User: The target is a pyridoxamine 5'-phosphate oxidase family protein from Solimonas.

Target sequence: MNAARLWDLIDDVEVAMMTTSGPFGELMSRPLVAARVDHADGTLWFFTSTQSPKVAQLQREQHVNLAYATPERQIYVSVCGLASLSRDADALDRLWSPAYHTWFADGRDDPHLALVCVRVASAQYWSHDNGWVATTIGAQRVLPPAAQAAIAATIPVR

Starting minibinder: SDDERSLKLPFKLGDENYSITLVFKKQGGNIVLQPPKIDESKAPDGFLEAAKKRKEEFLKFIDENADDEEKLKEYFEELLKQQ

Backbone model:
């Protein structure tokens, strides 16, 4: 239930402050909205420009934080993740939508268009409902097919 | 819940026996290991590190035998006997 709560909060808030490390160790943040939140893989995907300072920073240091806050609802989430850059054409095609023309005037074919994939390593959240006690959540993991088959065959539902 | 399965992993911390519960859910046609549900404020000292180590041992066995369904079945059956 708490893992599902994390994803519900992320989907509900939408806007993350992504923190990356600058070349002198300073921490820099900017708002981003994920093009996809993949609950099964534990990944979040963001469109970005390769000309953005964050891309150079992520290639130097993959550790990032995604912070979500809804002061109105008194919910706060901290996601510790590992970021990687992708320019894979199939991923870009699958995630692209016309709504992104507002941010990328040359559209899908913008030569600087890329994706940042953040793989969740752990997360914590605080809320009025949980008494402001940090709740730590690790990443989800899709298991190898043989392990999935073995689980289905041996471990009972519920 | 629907398509939810669980498995306890035993481990020792000092002289005491503990376990963590792994939860598996069917998501998007796959069985996905869920993040552990641990309340850090109530865990004894060293519990989180011991639990992480035990989970890593479990996943290492899975990865080392990722193409051997029968060996994985035997492993899960043995763990279930220890519940």
């Amino acid at each position: 239930m708490n893992a599902a709560r994390l994803w519900d909060l992320i989907d509900d808030v939408e806007v993350a402050m992504m923190t990356t490390s600058g070349p002198f160790g300073e921490l820099m943040s900017r708002p981003l909205v994920a093009a996809r939140v993949d609950h099964a893989d534990g990944t979040l995907w963001f469109f970005t420009s390769t000309q953005s300072p964050k891309v150079a920073q992520l290639q130097r240091e993959q550790h990032v934080n995604l912070a979500y806050a809804t002061p109105e609802r008194q919910i706060y989430v901290s996601v510790c993740g590992l970021a990687s850059l992708s320019r894979d054409a199939d991923a870009l095609d699958r995630l692209w939508s016309p709504a992104y023309h507002t941010w990328f005037a040359d559209g899908r074919d913008d030569p600087h268009l890329a994706l940042v994939c953040v793989r969740v390593a752990s997360a914590q959240y605080w809320s009025h409902d949980n008494g402001w006690v940090a709740t730590t959540i690790g990443a989800q993991r899709v298991l190898p097919p043989a392990a999935q088959a073995a689980i289905a065959a041996t471990i009972p539902v519920r | 819940s629907d398509d939810e399965r669980s498995l306890k992993l035993p481990f020792k911390l000092g002289d005491e026996n503990y376990s963590i519960t792994l939860v598996f859910k069917k998501q998007g046609g796959n069985i996905v290991l869920q993040p552990p549900k641990i309340d850090e404020s109530k865990a004894p000292d060293g519990f989180l590190e011991a639990a992480k180590k035990r989970k890593e041992e479990f996943l290492k066995f899975i990865d080392e035998n990722a193409d051997d369904e029968e060996k994985l079945k035997e492993y899960f059956e043995e763990l279930l006997k220890q519940q």

All structures and binding effects here are computed, not measured.

Could L48A in the binder weaken the interaction with the target?

Model: Unlikely; predicted binding stays similar. Neither Leu48 nor its alanine replacement, in the first helix, keeps a steady hold on the target. The starting design remains the parent sequence.

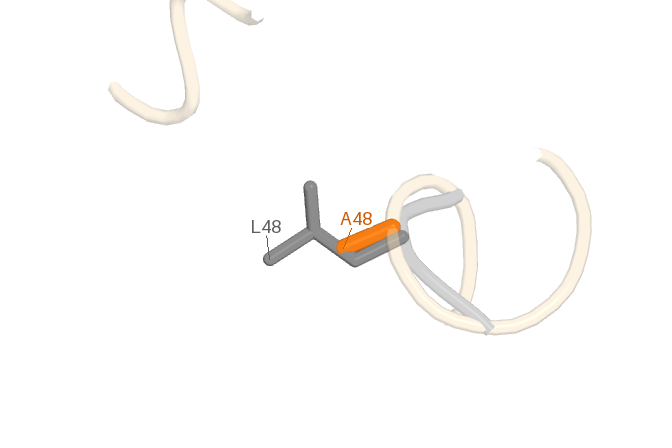
L48A with the old binder overlaid on the new pose, old side chain gray and new orange; target residues, otherwise blue, are too distant to appear. Here and below, any dashes link polar atoms that lie close in one sampled model; only those that persist from model to model count as bonds in the text.

User: Can you tell me if R5A with E69P makes a weaker binder?

Model: Yes, weaker by prediction, so both are dropped. Binder Arg5 lies against target Ile151 and Ile155 to Val157 and hydrogen-bonds to the Ile155 backbone, while binder Glu69 meets target Ala149 and Ala150. The mutant cannot be placed reliably; losing arginine's reach may contribute.

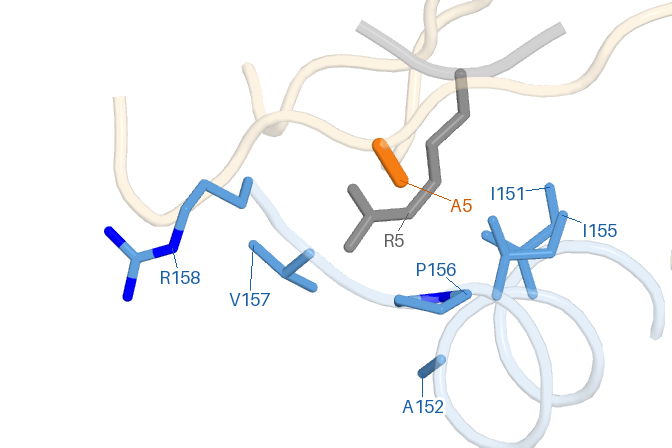
R5A beside target Ile151, Ile155, Pro156 and Val157.

User: In terms of binding, is D67K an improvement or a regression?

Model: Neither; it is predicted to match the parent sequence, which stays. Either side chain in this binder loop only grazes target Ala146, which may explain why reversing the charge matters little.

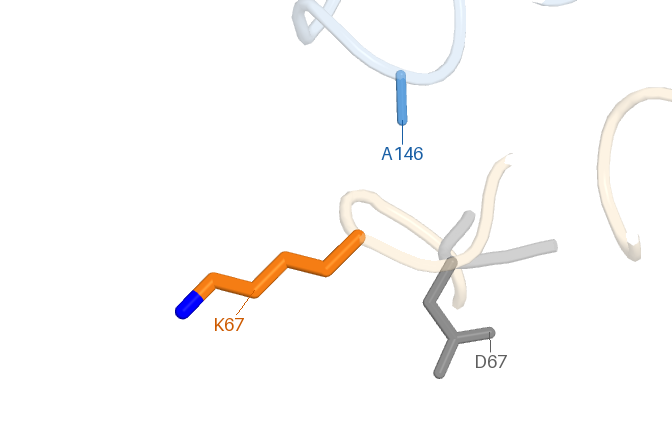
D67K near target Ala146.

User: If a mutant with L33F, E40P and D63T were built, would it beat the parent sequence?

Model: Probably not; it is predicted to fall short and is set aside. Binder Leu33 pairs backbones with target Arg141 and touches Leu143, binder Asp63 forms a salt bridge with that arginine, and binder Glu40 skims target Gln124 and Thr136. The new contacts are uncertain, though threonine cannot supply the charge for that bridge.

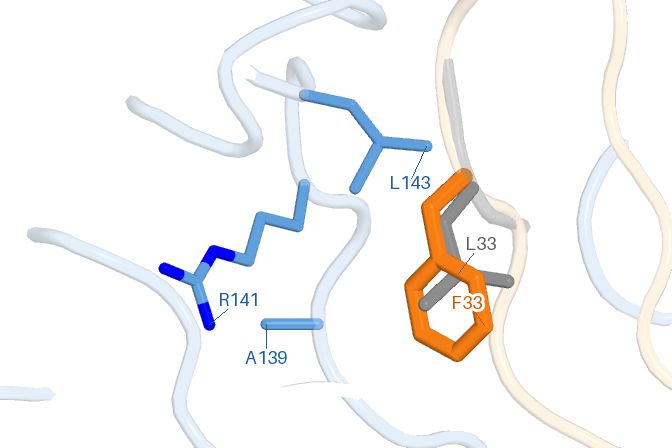
L33F overlaid on the earlier pose, with target Ala139, Arg141 and Leu143.

User: Could P36F, K55E and E69A weaken the interaction?

Model: Unlikely; they are predicted to strengthen it greatly, and this becomes the parent sequence. Binder Phe36 gains a backbone hydrogen bond with target Gly138, plausibly because it has the amide hydrogen proline lacks. Binder Glu55 bonds to the backbone of target Ala139, which lysine only brushed, and binder residue 69 shifts from target Ala149 and Ala150 to Ala146. No single change can take the credit.

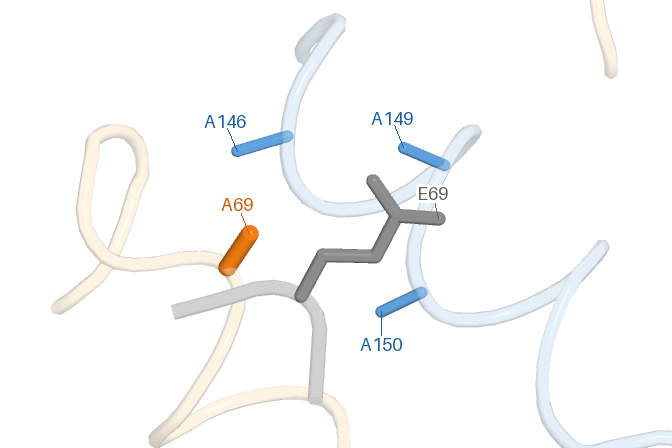
E69A with target Ala146, Ala149 and Ala150.

User: I wonder whether S41R, D68Y and L72R make a weaker binder.

Model: Yes, far weaker in the prediction, so none is kept. Binder Leu72 rests on target Ala146 and Ala147, while binder Ser41 and Asp68 hardly reach the target. No dependable pose emerges, but a charged arginine probably suits that alanine surface poorly.

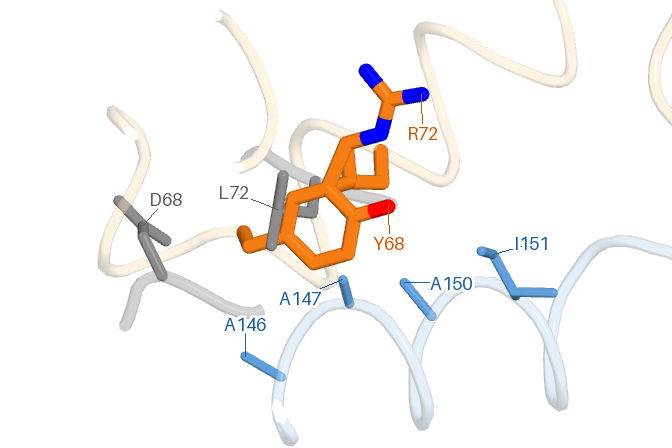
L72R and D68Y near target Ala146, Ala147, Ala150 and Ile151.

User: Is L7F with F36M an improvement or a regression?

Model: A predicted regression, so the parent sequence stands. Binder residue 7 still touches target Ile155. Binder Met36 keeps the backbone bond to target Gly138 but loses phenylalanine's packing there, so the ring may matter, although neither change is isolated.

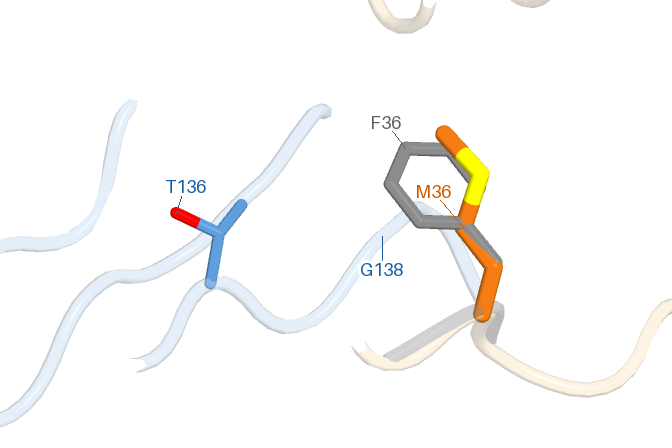
F36M beside target Thr136 and Gly138.

User: Would a mutant with I31L, L59V and D63Q beat the parent sequence?

Model: Probably not; it is expected to fall far short and is discarded. Binder Gln63 loses the salt bridge to target Arg141, though binder Val59 still touches that arginine. Binder Leu31 retains contact with target Gln148 and Ile151 but loses a backbone bond with Leu143. Either loss could contribute.

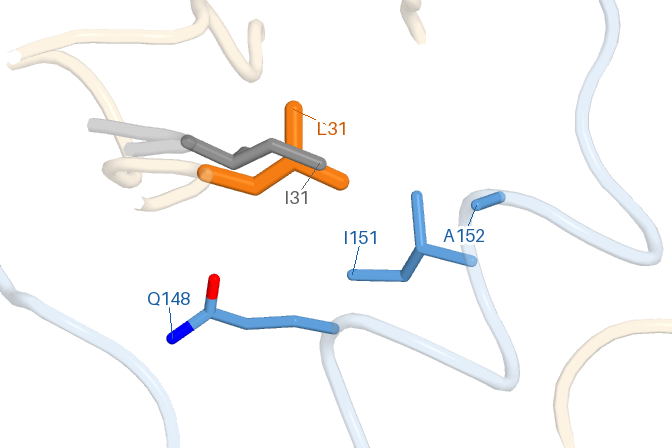
I31L with target Gln148, Ile151 and Ala152.

User: Could E4I, L59Y and L80S weaken the interaction?

Model: Yes, they are predicted to weaken it and are not retained. Binder Ile4 and Tyr59 add packing against target Arg158 and Ala139, respectively. However, binder Ser80 gives up leucine's contact with target Ile155, and binder Glu55 loses its bond to target Ala139. The losses seem to outweigh the gains.

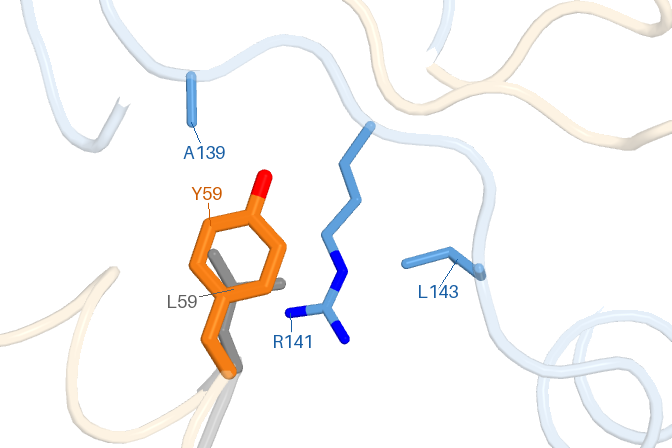
L59Y among target Ala139, Arg141 and Leu143.

User: Might you tell me if D3N with D68F makes a weaker binder?

Model: Yes, a much weaker one as computed, so the parent sequence stays. Binder Asp3 and Asp68, both in loops, only brush target Val157 and Ala146, respectively, and the mutant's placement is unresolved. These contacts do not explain the drop.

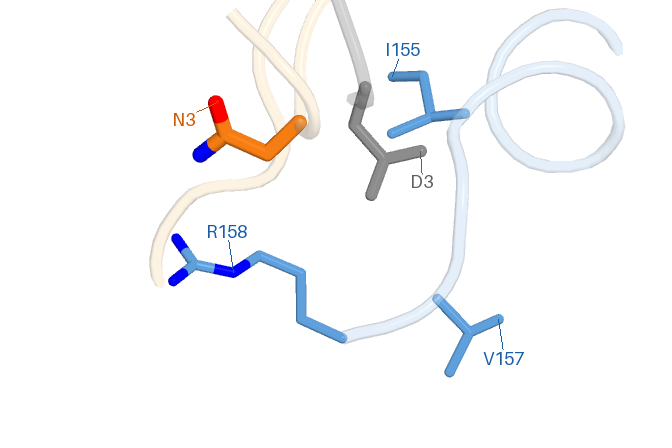
D3N near target Ile155, Val157 and Arg158.

User: For binding, is F76M an improvement or a regression?

Model: Neither; it is modelled as on par, and Phe76 stays. In the binder's second helix, methionine covers target Ala150 and Ile151 as phenylalanine does, and adds Thr154. Hydrophobic bulk may be enough here without a ring.

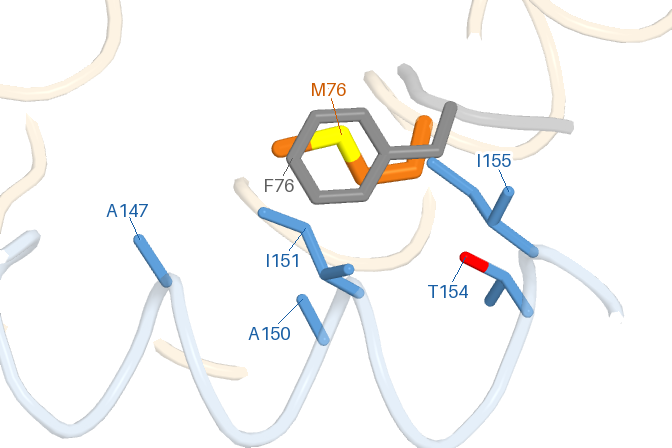
F76M facing target Ala150, Ile151 and Thr154.

User: If built, would the mutant with R5K, F36V and I38V beat the parent sequence?

Model: Probably not; predicted binding is far worse, so it is dropped. Binder Arg5, Phe36 and Ile38 hydrogen-bond to the target backbone at Ile155, Gly138 and Thr136, respectively. Without a trustworthy pose for the mutant, it is unclear which interaction suffers.

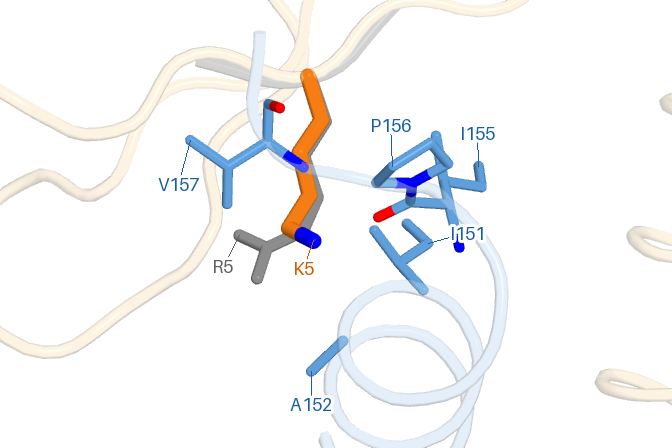
R5K overlaid on the earlier pose, with target Ile151, Ile155 and Val157.

User: Could E55Y weaken the interaction?

Model: Yes, it is predicted to weaken it sharply, so Glu55 stays. Tyrosine loses the hydrogen bond to the backbone of target Ala139 and only skims that residue and Ala121. Binder Pro35 and Lys37 also lose contact with target Ile137. A carboxylate, a good partner for backbone amides, seems to fit better than a bulky ring.

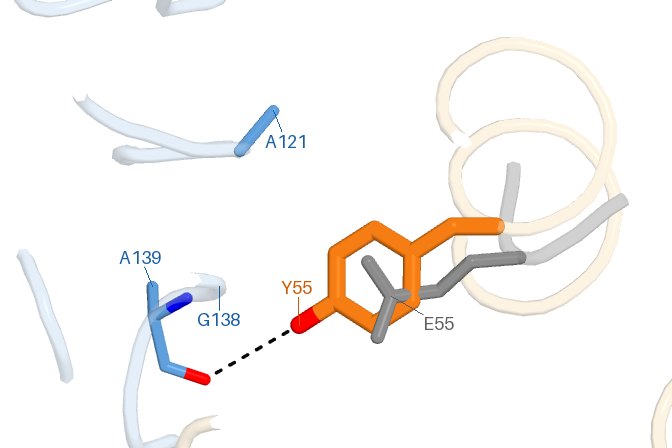
E55Y near target Ala121, Gly138 and Ala139.

User: I wonder whether K37V makes this a weaker binder.

Model: Not weaker; it is predicted to be stronger and becomes the parent sequence. Binder Lys37 bonds to the backbone of target Met1 and lies against Thr135 and Ile137, whereas valine only grazes target Thr135 to Ile137. Contacts do not explain the gain; valine's preference for strands may steady this binder strand.

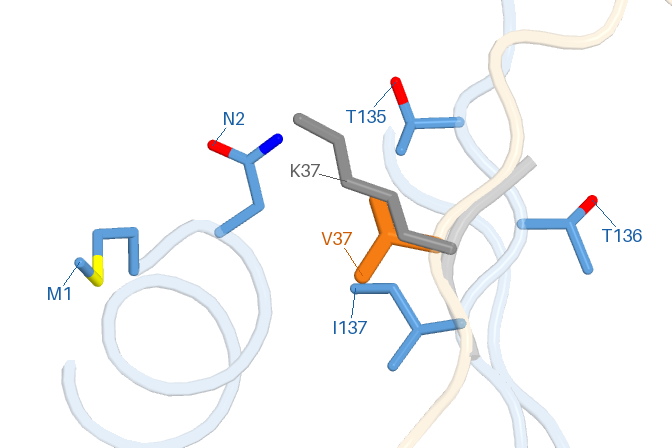
K37V with target Met1, Thr135, Thr136 and Ile137.

User: Is V37F with E40S an improvement or a regression?

Model: A large predicted regression, so neither is kept. Binder Phe37 gains contact with target Met1 to Ala3 and Thr136. But binder Ser40 loses glutamate's hydrogen bonds to target Gln124 and Thr136, along with the backbone pairing at Ala134. Serine may be too short to sustain that network, though the added ring could also be responsible.

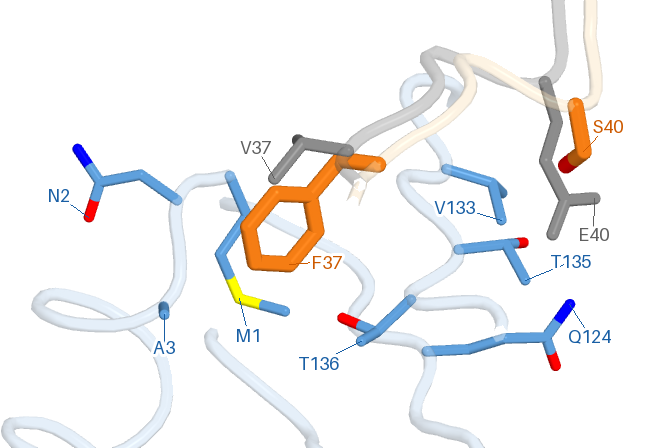
V37F and E40S near target Met1, Ala3, Gln124 and Thr136.

User: Assuming A43V and L48A were combined, would they beat the parent sequence?

Model: Most likely, yes; predicted binding improves, and both carry forward. Binder residue 43 makes no lasting target contact either way. Binder residue 48 touches target Thr136 before and after, and binder Lys52 now joins it, perhaps given room by alanine. L48A alone was neutral in an earlier background, so the credit is uncertain.

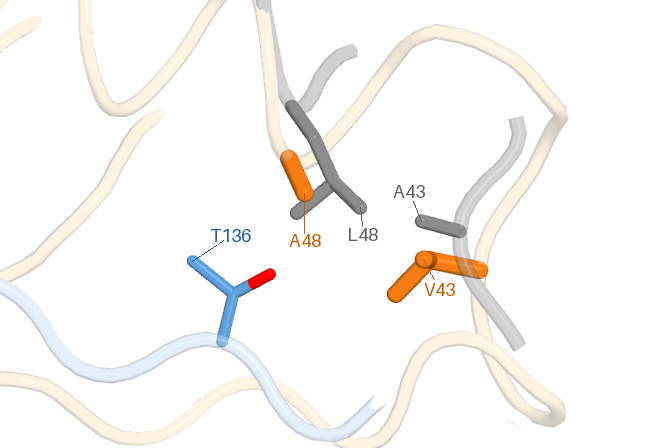
L48A and A43V with target Thr136.

User: Could L7M, V32I and A69I weaken the interaction?

Model: Unlikely; it is expected to stay similar, and the parent sequence is unchanged. Binder Met7 still meets target Ile155, binder Ile32 settles against target Ala40 and Val142, and binder Ile69 trades target Ala146 for Ala149 and Ala150. These hydrophobic swaps appear tolerated together.

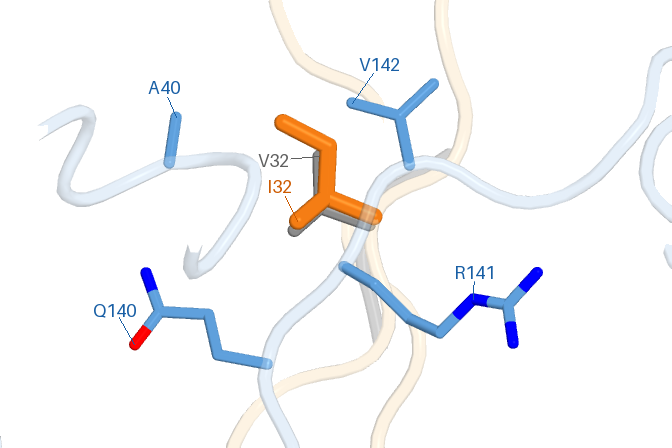
V32I among target Ala40, Gln140, Arg141 and Val142.

User: Can you tell me if D2S, F24H and E56R make a weaker binder?

Model: Not weaker, just equivalent by prediction, so they are not adopted. Binder His24 keeps contact with target Ile151 but loses Leu143. Binder residue 2 stays at the fringe near target Val157, and binder residue 56 has no consistent target partner in either form.

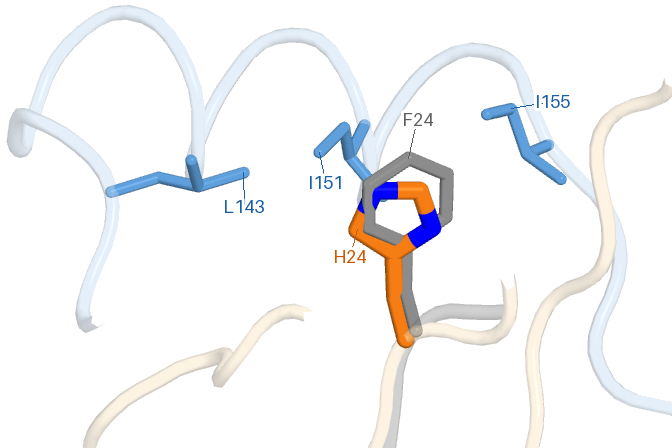
F24H beside target Leu143, Ile151 and Ile155.

User: Which design is best overall, and what does this target want?

Model: The best carries P36F, K37V, A43V, L48A, K55E and E69A, and is predicted to bind far better than the start.

Final sequence: SDDERSLKLPFKLGDENYSITLVFKKQGGNIVLQPFVIDESKVPDGFAEAAKKREEEFLKFIDENADDAEKLKEYFEELLKQQ

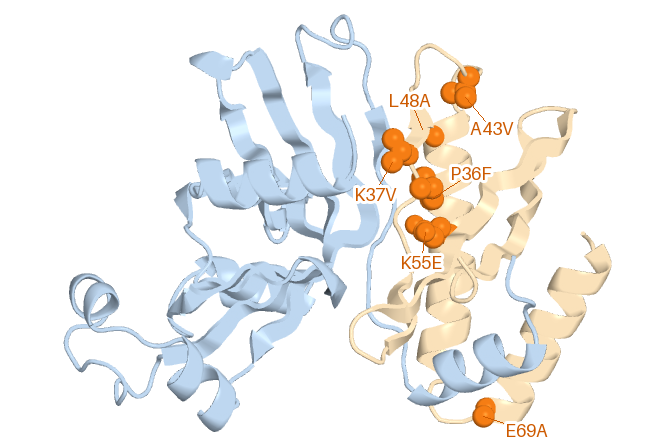
The final complex, target pale blue and binder pale orange, with side chains that differ from the start as orange spheres.

The predictions favor backbone pairing along the target's extended chain, with binder Leu33, Phe36, Ile38 and Glu40 meeting target Arg141, Gly138, Thr136 and Ala134, respectively. In that binder stretch, valine is preferred to lysine at 37, and phenylalanine appears to suit 36.

They also favor acidic binder side chains: Glu55 for the target's Ala139 backbone, Asp63 for its Arg141, and Glu40 for its Gln124 and Thr136. Of these, only Glu55 is supported by an isolated change.

Against the target's hydrophobic stretch from Leu143 to Ile155, they favor nonpolar binder residues such as Ile31, Leu72, Leu80 and phenylalanine or methionine at 76, with binder Arg5 reaching the target backbone.

They argue against tyrosine at binder position 55 and, less certainly because those changes came in groups, against replacing Arg5, removing the acids at 40 or 63, putting charged or polar residues at 72 or 80, or placing aromatics at 68. Extra contact alone does not reliably improve predicted binding.